Side-chain changes in an antibody Fv against the molybdopterin synthase sulfur carrier subunit

How can an antibody cover greasy side chains without stranding the charges around them? That is the problem posed by this site on the molybdopterin synthase sulfur carrier subunit from Gammaproteobacteria, where phenylalanines and small hydrophobic residues lie among acidic and basic neighbors.

Target sequence: MIKVVFFARVREQLGMDELALQAEFADVSSLRTHLAKRNDNWARVFADHNLLVAVNHEMASSATALTSGDEVAFFPPVTGG

Starting antibody: VH: QVQLVQSGAEVKKPGASVKVSCKGSGYTFKKYLIHWVRQAPGQRLEWIGEIIPLLGVPYYNQKFKGRVTLTVDISASTAYMELSSLRSEDTAVYYCARGIDPPLHHRDLAVWGQGTLVTVSS VL: DVVMTQSPLSLPVTPGEPASISCRSSQSALDSNGEQRLNWYLQKPGQSPQLLIYGASNRFSGVPDRFSGSGSGTDFTLKISRVEAEDVGVYYCMQITNALLTFGQGTKVEIK

The predicted pose of the binder on its target:
């Protein structure tokens, strides 16, 4: 199981704060691809390469490996100060 | 054990700003959102917003339309709420809070600070 | 906007008797994971709120088993099987949505 958490305006954009997935994913990239298939709005949100990601409370990248029990968090792009 | 300890009571005049601190201890500060909630005398609890300590990213209840600023200092394990352009209606007890341990749900407010009374009077 | 309505607003009780508090929401609390995003809090006089129940029915750590939560969708109930003197205070329901945390108006429980 992978727990996906959406923070700040990402939560509002997706209409969801958390999503539990029973499927397995090799990395964040494969997870993003899966999430983008949910509907056109999700595809638009996950197409933004400035979207930030963390795995188990540490900043991560699309290449970051995932294992069962991981929490993957998505954050809005950082804007200047 | 796990605690959130807030700064002391404040008395302010209308138009001023106030900055309330919230120091976390007994847990890994960056793992949990810090929420802010207020309660005016005789009124219900009202959620102000949240901040993600890992990135310093805030998210606000729209009711507070640019008057509130949430920040964190991870090295000090401290969150701050600043409310500007104060009005008498802002007189309330202000609380910080965080979610359940382990962080299954980030918005189930389980640990609360002791509250900070902010009084706005002319 | 979500509107949370509690009933009753005032609940005088005799120690040892059961108590029941209702919370109604204008919007379903069921999320896409099948969880009811509805919490119960107790605020004792002069204190910060304390979490009693999360996810409609899960007792938070250290909460006595005389407290139980139930309900789904838009209608939720908190029950105290035997009220004790330490249970006095204001009880709030809270719904978690994508945008907000929204509290009910509160139910004041006091010893008569």
């Amino acid at each position: 199981m992978i727990k996906v958490v959406f923070f700040a305006r990402v939560r509002e954009q997706l209409g969801m704060d958390e999503l539990a997935l029973q499927a397995e994913f090799a990395d964040v990239s494969s997870l993003r691809t899966h999430l983008a298939k949910r509907n056109d709005n999700w595809a638009r949100v996950f197409a933004d390469h400035n979207l930030l990601v963390a795995v188990n409370h540490e900043m991560a990248s699309s290449a970051t490996a995932l294992t069962s029990g991981d929490e993957v968090a998505f954050f809005p792009p950082v804007t200047g100060g | 054990q796990v605690q959130l300890v807030q700064s002391g009571a404040e008395v302010k005049k209308p138009g001023a700003s106030v900055k309330v601190s919230c120091k976390g201890s007994g847990y890994t500060f960056k793992k949990y959102l810090i929420h802010w909630v207020r309660q005016a005398p005789g009124q219900r609890l009202e959620w102000i917003g949240e901040i993600i300590p890992l990135l310093g990213v805030p998210y606000y209840n729209q009711k507070f339309k640019g008057r509130v600023t949430l920040t964190v200092d991870i090295s000090a394990s401290t969150a701050y709420m600043e409310l500007s352009s104060l009005r008498s209606e802002d007189t309330a007890v202000y609380y910080c809070a965080r979610g359940i341990d382990p962080p299954l749900h980030h918005r189930d407010l389980a640990v609360w600070g002791q509250g900070t009374l902010v009084t706005v009077s002319s | 906007d979500v509107v949370m309505t509690q009933s009753p607003l005032s609940l005088p009780v005799t120690p040892g008797e059961p108590a029941s508090i209702s919370c109604r929401s204008s919007q379903s609390a069921l999320d896409s994971n099948g969880e009811q995003r509805l919490n119960w809090y107790l605020q004792k006089p002069g204190q910060s709120p304390q979490l009693l129940i999360y996810g409609a029915s899960n007792r938070f750590s250290g909460v006595p088993d005389r407290f139980s939560g139930s309900g789904s969708g838009t209608d939720f109930t908190l029950k105290i099987s035997r009220v004790e003197a330490e249970d006095v205070g204001v009880y709030y329901c809270m719904q978690i949505t994508n945008a907000l945390l929204t509290f009910g108006q509160g139910t004041k429980v006091e010893i008569k």

All structures and binding outcomes here are computed predictions, with no measurements behind them. Antibody residues are marked HC for the heavy chain or LC for the light chain, and numbering runs sequentially along each chain. Each step makes one change to the template, the best design so far, in one of its binding loops, or CDRs.

Step 1. Following the change of HC proline 58 to phenylalanine, the antibody is predicted to bind more weakly. This CDR-H2 proline makes no lasting contact, whereas phenylalanine rests on target Gly80 and hydrogen-bonds through its backbone to target Thr79. Other contacts shift, and HC Ile52 loses target Phe75. Proline may hold the loop in a shape worth more than the added reach, and it stays.

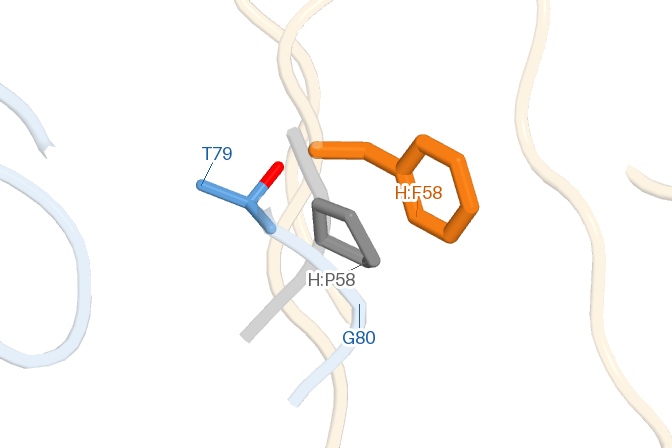
HC proline 58 to phenylalanine near target Thr79 and Gly80, with the old side chain gray, the new one orange and target residues blue. Throughout, dashed lines are the polar contacts of just the one model drawn; some don't hold up in repeat predictions, and the text doesn't count them.

Step 2. After HC leucine 55 is changed to methionine, the modelled antibody holds the target about as tightly as the template does. Both side chains reach from CDR-H2 to target Met59 and Phe75. Contact with target Leu52 disappears, while HC Val57 picks up target Val78 and HC Pro103 meets target Glu71. These similarly sized hydrophobic residues appear to make an even trade, so the template is unchanged.

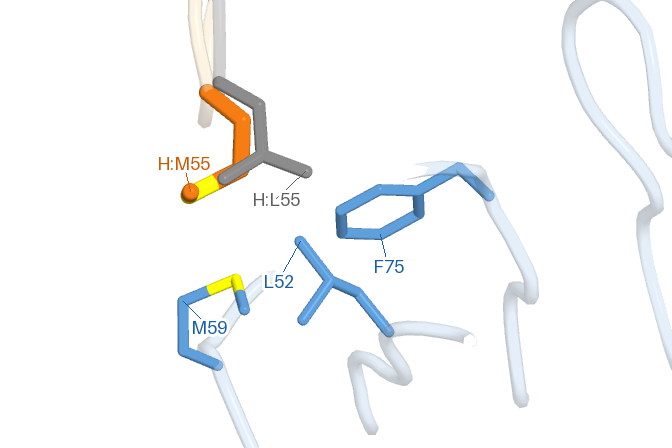
HC leucine 55 to methionine, with target Leu52, Met59 and Phe75.

Step 3. The LC serine 32 to glutamate variant, set against the template, is predicted to be a weaker binder. Serine, in CDR-L1, only grazes target Met16; glutamate lies against it and forms a salt bridge with target Arg38. However, HC His106 loses target Phe7, and LC Asp31 trades one acidic neighbor, target Asp17, for another, Glu18. More negative charge in this acidic area may cost more than the bridge repays. Serine stays.

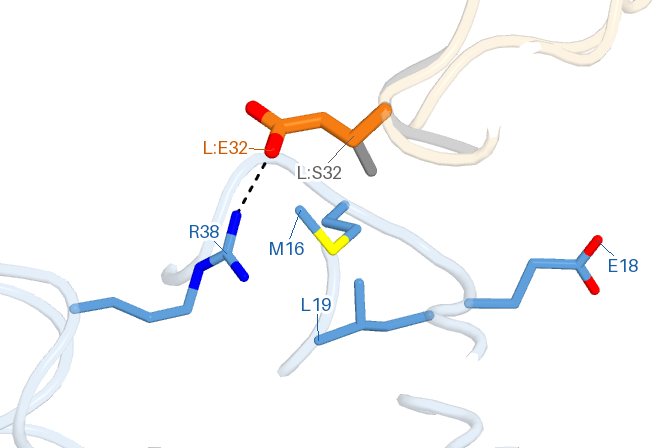
LC serine 32 to glutamate, with target Met16, Glu18, Leu19 and Arg38.

Step 4. Changing LC serine 32 to phenylalanine yields a binder computed to be equivalent to the template. The ring settles against target Met16 without altering other contacts. The position seems to have room for bulk without rewarding it, which suggests that charge is glutamate's difficulty. The change is not carried forward.

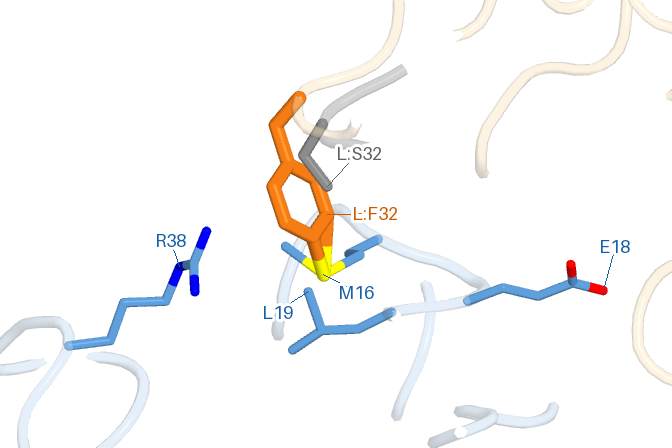
LC serine 32 to phenylalanine, with target Met16, Glu18, Leu19 and Arg38.

Step 5. Changing HC leucine 104 to phenylalanine seems to enhance predicted affinity. From CDR-H3, leucine merely brushes target Lys3 and Glu18, but phenylalanine spreads across the target's strands at Lys3, Val5, Glu18, Leu19 and Ala20. Its neighbors engage too: HC Pro102 meets target His57, HC Pro103 meets target Glu71, and the HC His105 backbone hydrogen-bonds to target Glu18. A broad, flat ring probably helps seat the whole loop. This variant becomes the template.

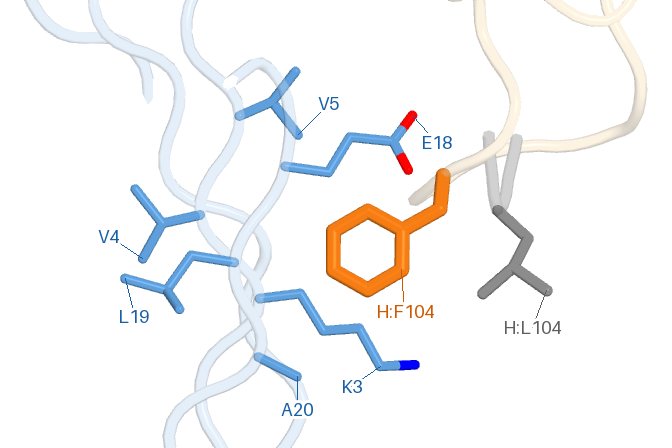
HC leucine 104 to phenylalanine, with target Lys3 to Val5 and Glu18 to Ala20.

Step 6. Following the change of HC tyrosine 59 to asparagine, the antibody is expected to bind far more weakly. This CDR-H2 tyrosine lies along target Ala8, Arg11 and Glu12 and hydrogen-bonds to the glutamate. The variant cannot be placed reliably on the target, so its contacts are unknown. Asparagine is plausibly too short to supply both the ring's surface and the hydroxyl's reach. Tyrosine is retained.

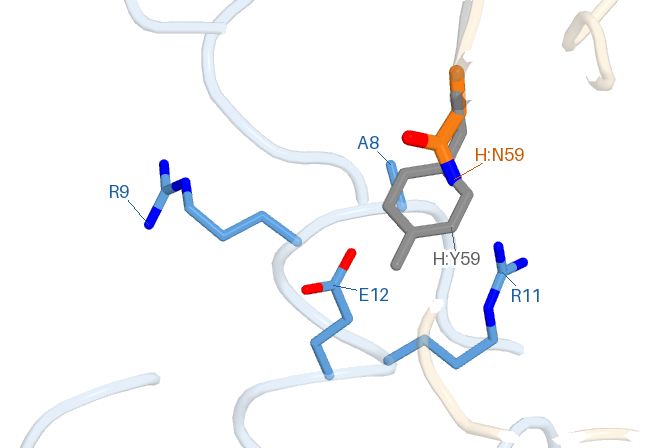
HC tyrosine 59 to asparagine, with target Ala8, Arg9, Arg11 and Glu12.

Step 7. After HC isoleucine 52 is changed to aspartate, the predicted hold on the target is far looser than the template's. Isoleucine, also in CDR-H2, sits against target Phe7 and Phe75. No trustworthy arrangement of the complex emerges with aspartate. A likely reason is that a carboxylate would have to shed water beside aromatic rings that offer no compensating charge. The change is dropped.

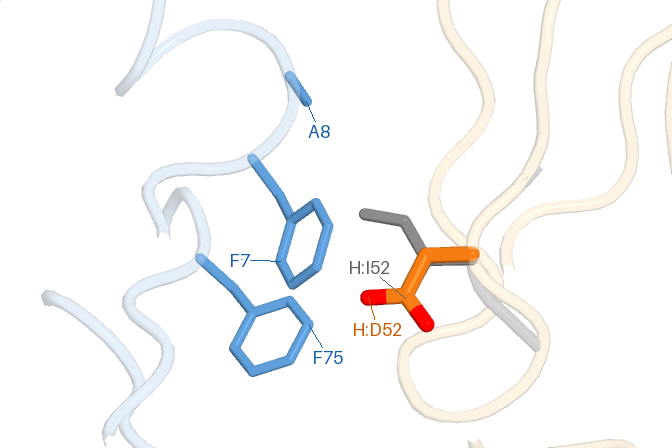
HC isoleucine 52 to aspartate, with the variant overlaid on the earlier design's pose beside target Phe7, Ala8 and Phe75.

Step 8. The HC leucine 55 to alanine variant, compared with the template, is predicted to be a stronger binder. Alanine gives up target Met59 but still touches Phe75. Nearby, HC Leu54 gains target Glu58 and HC Val57 gains target Phe75 and Val78, although CDR-H3 loses some packing against target Val5 and Asp17. A small side chain may let CDR-H2 settle in a way that leucine and methionine do not. Alanine enters the template.

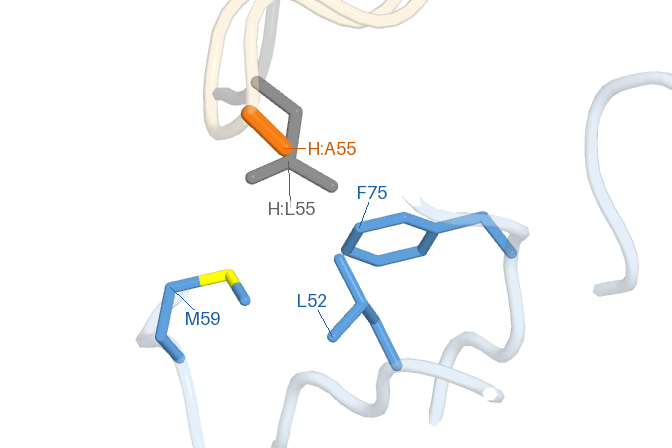
HC leucine 55 to alanine, with target Leu52, Met59 and Phe75.

Step 9. Changing HC isoleucine 52 to tyrosine in this template yields a tighter binder in the model. Tyrosine meets the same target residues, Phe7 and Phe75. Elsewhere, HC Lys30 gains a hydrogen bond to the target His57 backbone and HC Arg107 regains its packing against target Asp17, while HC Val57 loses target Phe75 and packing around target Arg11 thins. With aspartate's result in mind, this patch appears to favor an uncharged partner, particularly a ring. Tyrosine is carried forward.

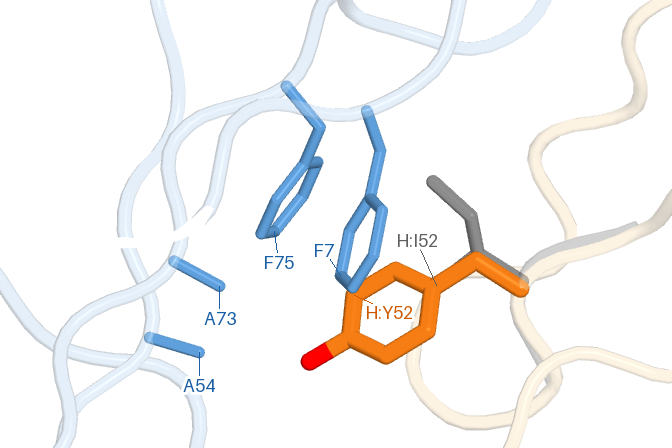
HC isoleucine 52 to tyrosine, with target Phe7, Ala54, Ala73 and Phe75.

Step 10. Changing HC phenylalanine 104 to methionine seems to diminish computed affinity. Of the target patch under the ring, methionine keeps only Lys3. The hydrogen bonds from HC His105 to target Glu18 and from HC Lys30 to target His57 also go. Hydrophobicity alone looks insufficient, perhaps because a thin, flexible chain cannot cover the strands. Phenylalanine remains.

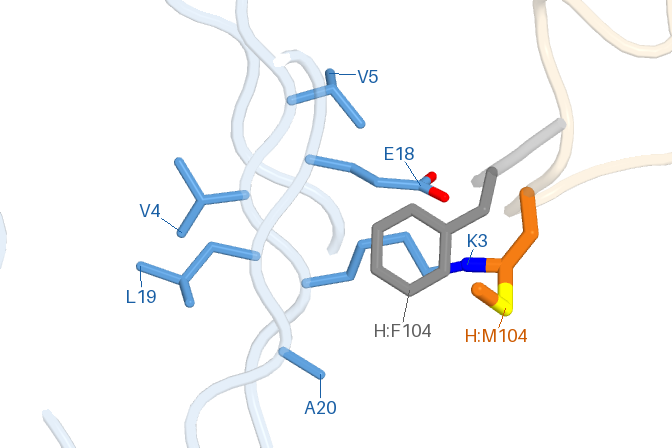
HC phenylalanine 104 to methionine, with target Lys3 to Val5 and Glu18 to Ala20.

Step 11. Following the change of HC valine 57 to phenylalanine, the antibody is predicted to bind much more weakly. Valine, in CDR-H2, touches target Pro76; the ring keeps that contact and adds target Ala8, Pro77 and Val78. The contacts do not explain the drop, though crowding against this target loop is one possibility. Touching more of the target need not mean fitting it better, and valine stays.

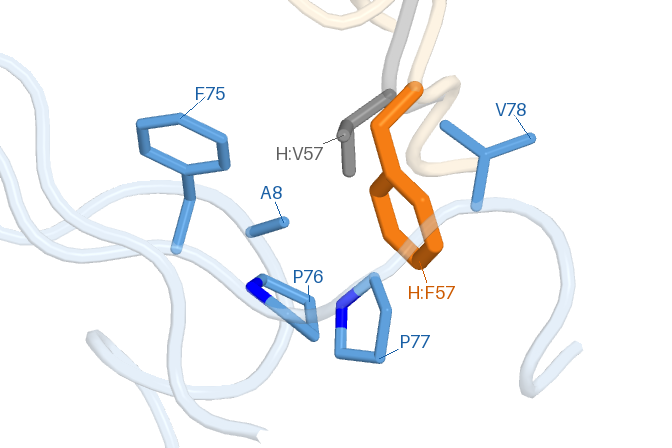
HC valine 57 to phenylalanine, with target Ala8 and Phe75 to Val78.

Step 12. After HC phenylalanine 104 is changed to isoleucine, the modelled antibody holds on more loosely than the template does. Like the original leucine, isoleucine only skims target Lys3 and Glu18. HC Pro103 also comes away from target Lys3 and Glu71, and HC Lys30 loses its hydrogen bond. A branched aliphatic side chain appears to be a poor substitute for a flat face, so the template keeps its ring.

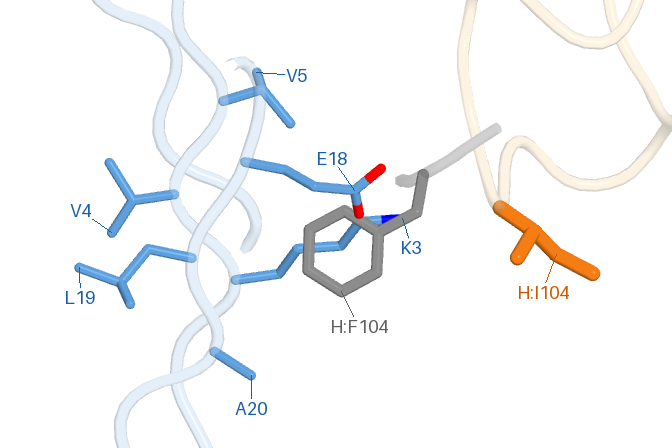
HC phenylalanine 104 to isoleucine, with target Lys3 to Val5 and Glu18 to Ala20.

Step 13. The HC proline 103 to lysine variant, set against the template, is expected to be a far weaker binder. Proline rests on target Lys3 and Glu71. Lysine keeps the former, loses the latter and hydrogen-bonds to the target Gly69 backbone, while the HC Lys30 hydrogen bond disappears. Removing proline may loosen CDR-H3, and a positive charge beside target Lys3 may add to the cost. Proline is retained.

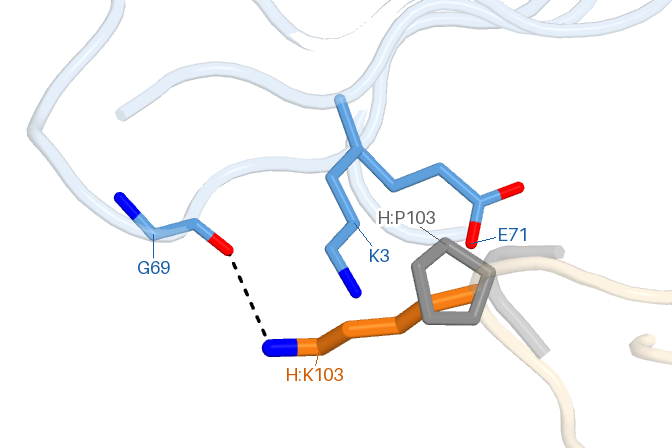
HC proline 103 to lysine, with target Lys3, Gly69 and Glu71.

Step 14. Changing HC proline 102 to alanine yields a binder predicted to match the template. Either residue makes only glancing contact with target His57 and Glu71, and other contacts hold steady. This CDR-H3 position seems to need neither proline's bulk nor its rigidity. The template stays as it is.

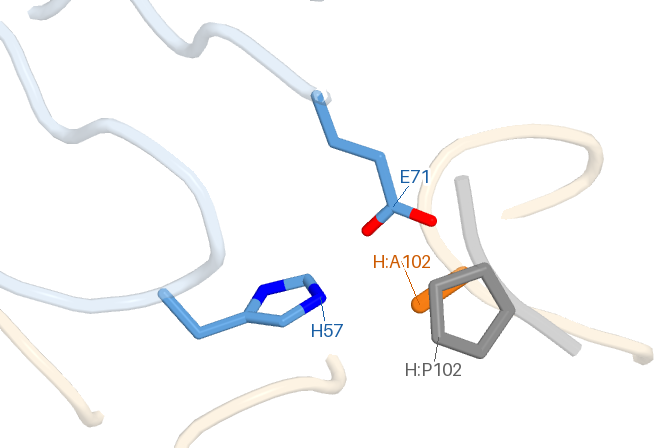
HC proline 102 to alanine, with target His57 and Glu71.

Step 15. Changing LC asparagine 98 to serine seems to leave predicted affinity intact. This CDR-L3 residue keeps its backbone hydrogen bond to target Arg11 and still lies against target Gly15, but no longer hydrogen-bonds to that glycine's backbone. The lost bond may be worth little, or be offset by new packing between HC Tyr59 and target Glu12. Asparagine stays.

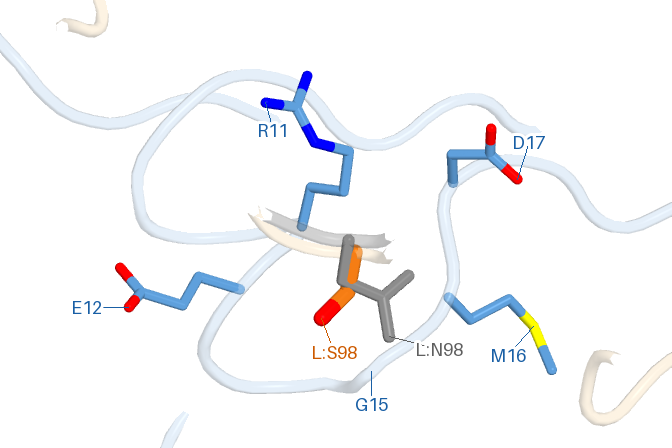
LC asparagine 98 to serine, with target Arg11, Glu12 and Gly15 to Asp17.

Step 16. Following the change of HC phenylalanine 104 to glutamine, the antibody is computed to bind more weakly. Glutamine makes a backbone hydrogen bond to target Lys3 but reproduces none of the ring's packing. HC Pro103 shifts from target Lys3 and Glu71 to His57, and the HC Lys30 hydrogen bond is lost again. A polar link apparently cannot replace broad coverage of the strands, and the change is dropped.

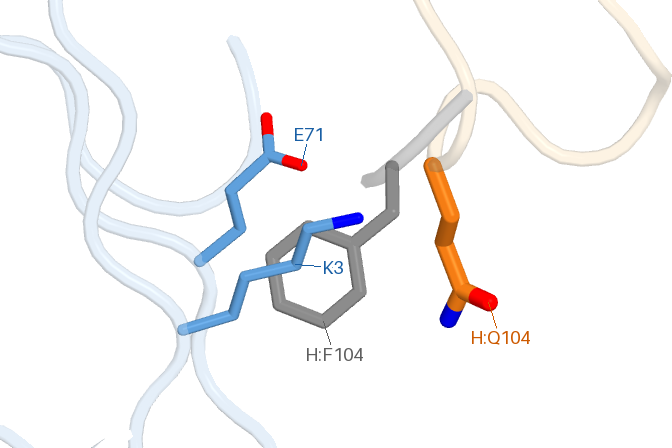
HC phenylalanine 104 to glutamine, with the old antibody overlaid on the new pose beside target Lys3 and Glu71.

The best design in the series combines HC leucine 104 to phenylalanine, HC leucine 55 to alanine and HC isoleucine 52 to tyrosine. It is predicted to bind far more strongly than the starting antibody, and its interface is modelled with confidence.

Final antibody: VH: QVQLVQSGAEVKKPGASVKVSCKGSGYTFKKYLIHWVRQAPGQRLEWIGEIYPLAGVPYYNQKFKGRVTLTVDISASTAYMELSSLRSEDTAVYYCARGIDPPFHHRDLAVWGQGTLVTVSS VL: DVVMTQSPLSLPVTPGEPASISCRSSQSALDSNGEQRLNWYLQKPGQSPQLLIYGASNRFSGVPDRFSGSGSGTDFTLKISRVEAEDVGVYYCMQITNALLTFGQGTKVEIK

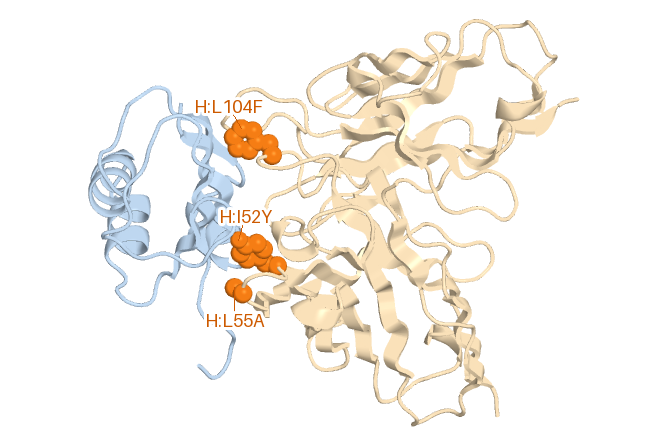
The final complex, with the target pale blue, the antibody pale orange and the side chains that differ from the start as orange spheres.

For this target, the predictions favor aromatic side chains over the strands: HC Tyr52 against target Phe7 and Phe75, and HC Phe104 across target Lys3, Val5 and Glu18 to Ala20. They also favor keeping HC Tyr59 beside target Glu12, small residues at HC 55 and 57, and the prolines at HC 58 and 103. Salt bridges surround this core, linking HC Lys30 to target Glu58, HC Glu50 to target Arg11, and both HC Arg107 and LC Arg37 to target Asp17, though no step tests them directly.

Phenylalanine at LC 32, serine at LC 98 and alanine at HC 102 are tolerated without predicted gain. The predictions argue against the new charges tried at HC 52, HC 103 and LC 32, bulky rings at HC 57 and 58, and giving up the ring at HC 59 or 104, even when a change brings an extra contact or hydrogen bond.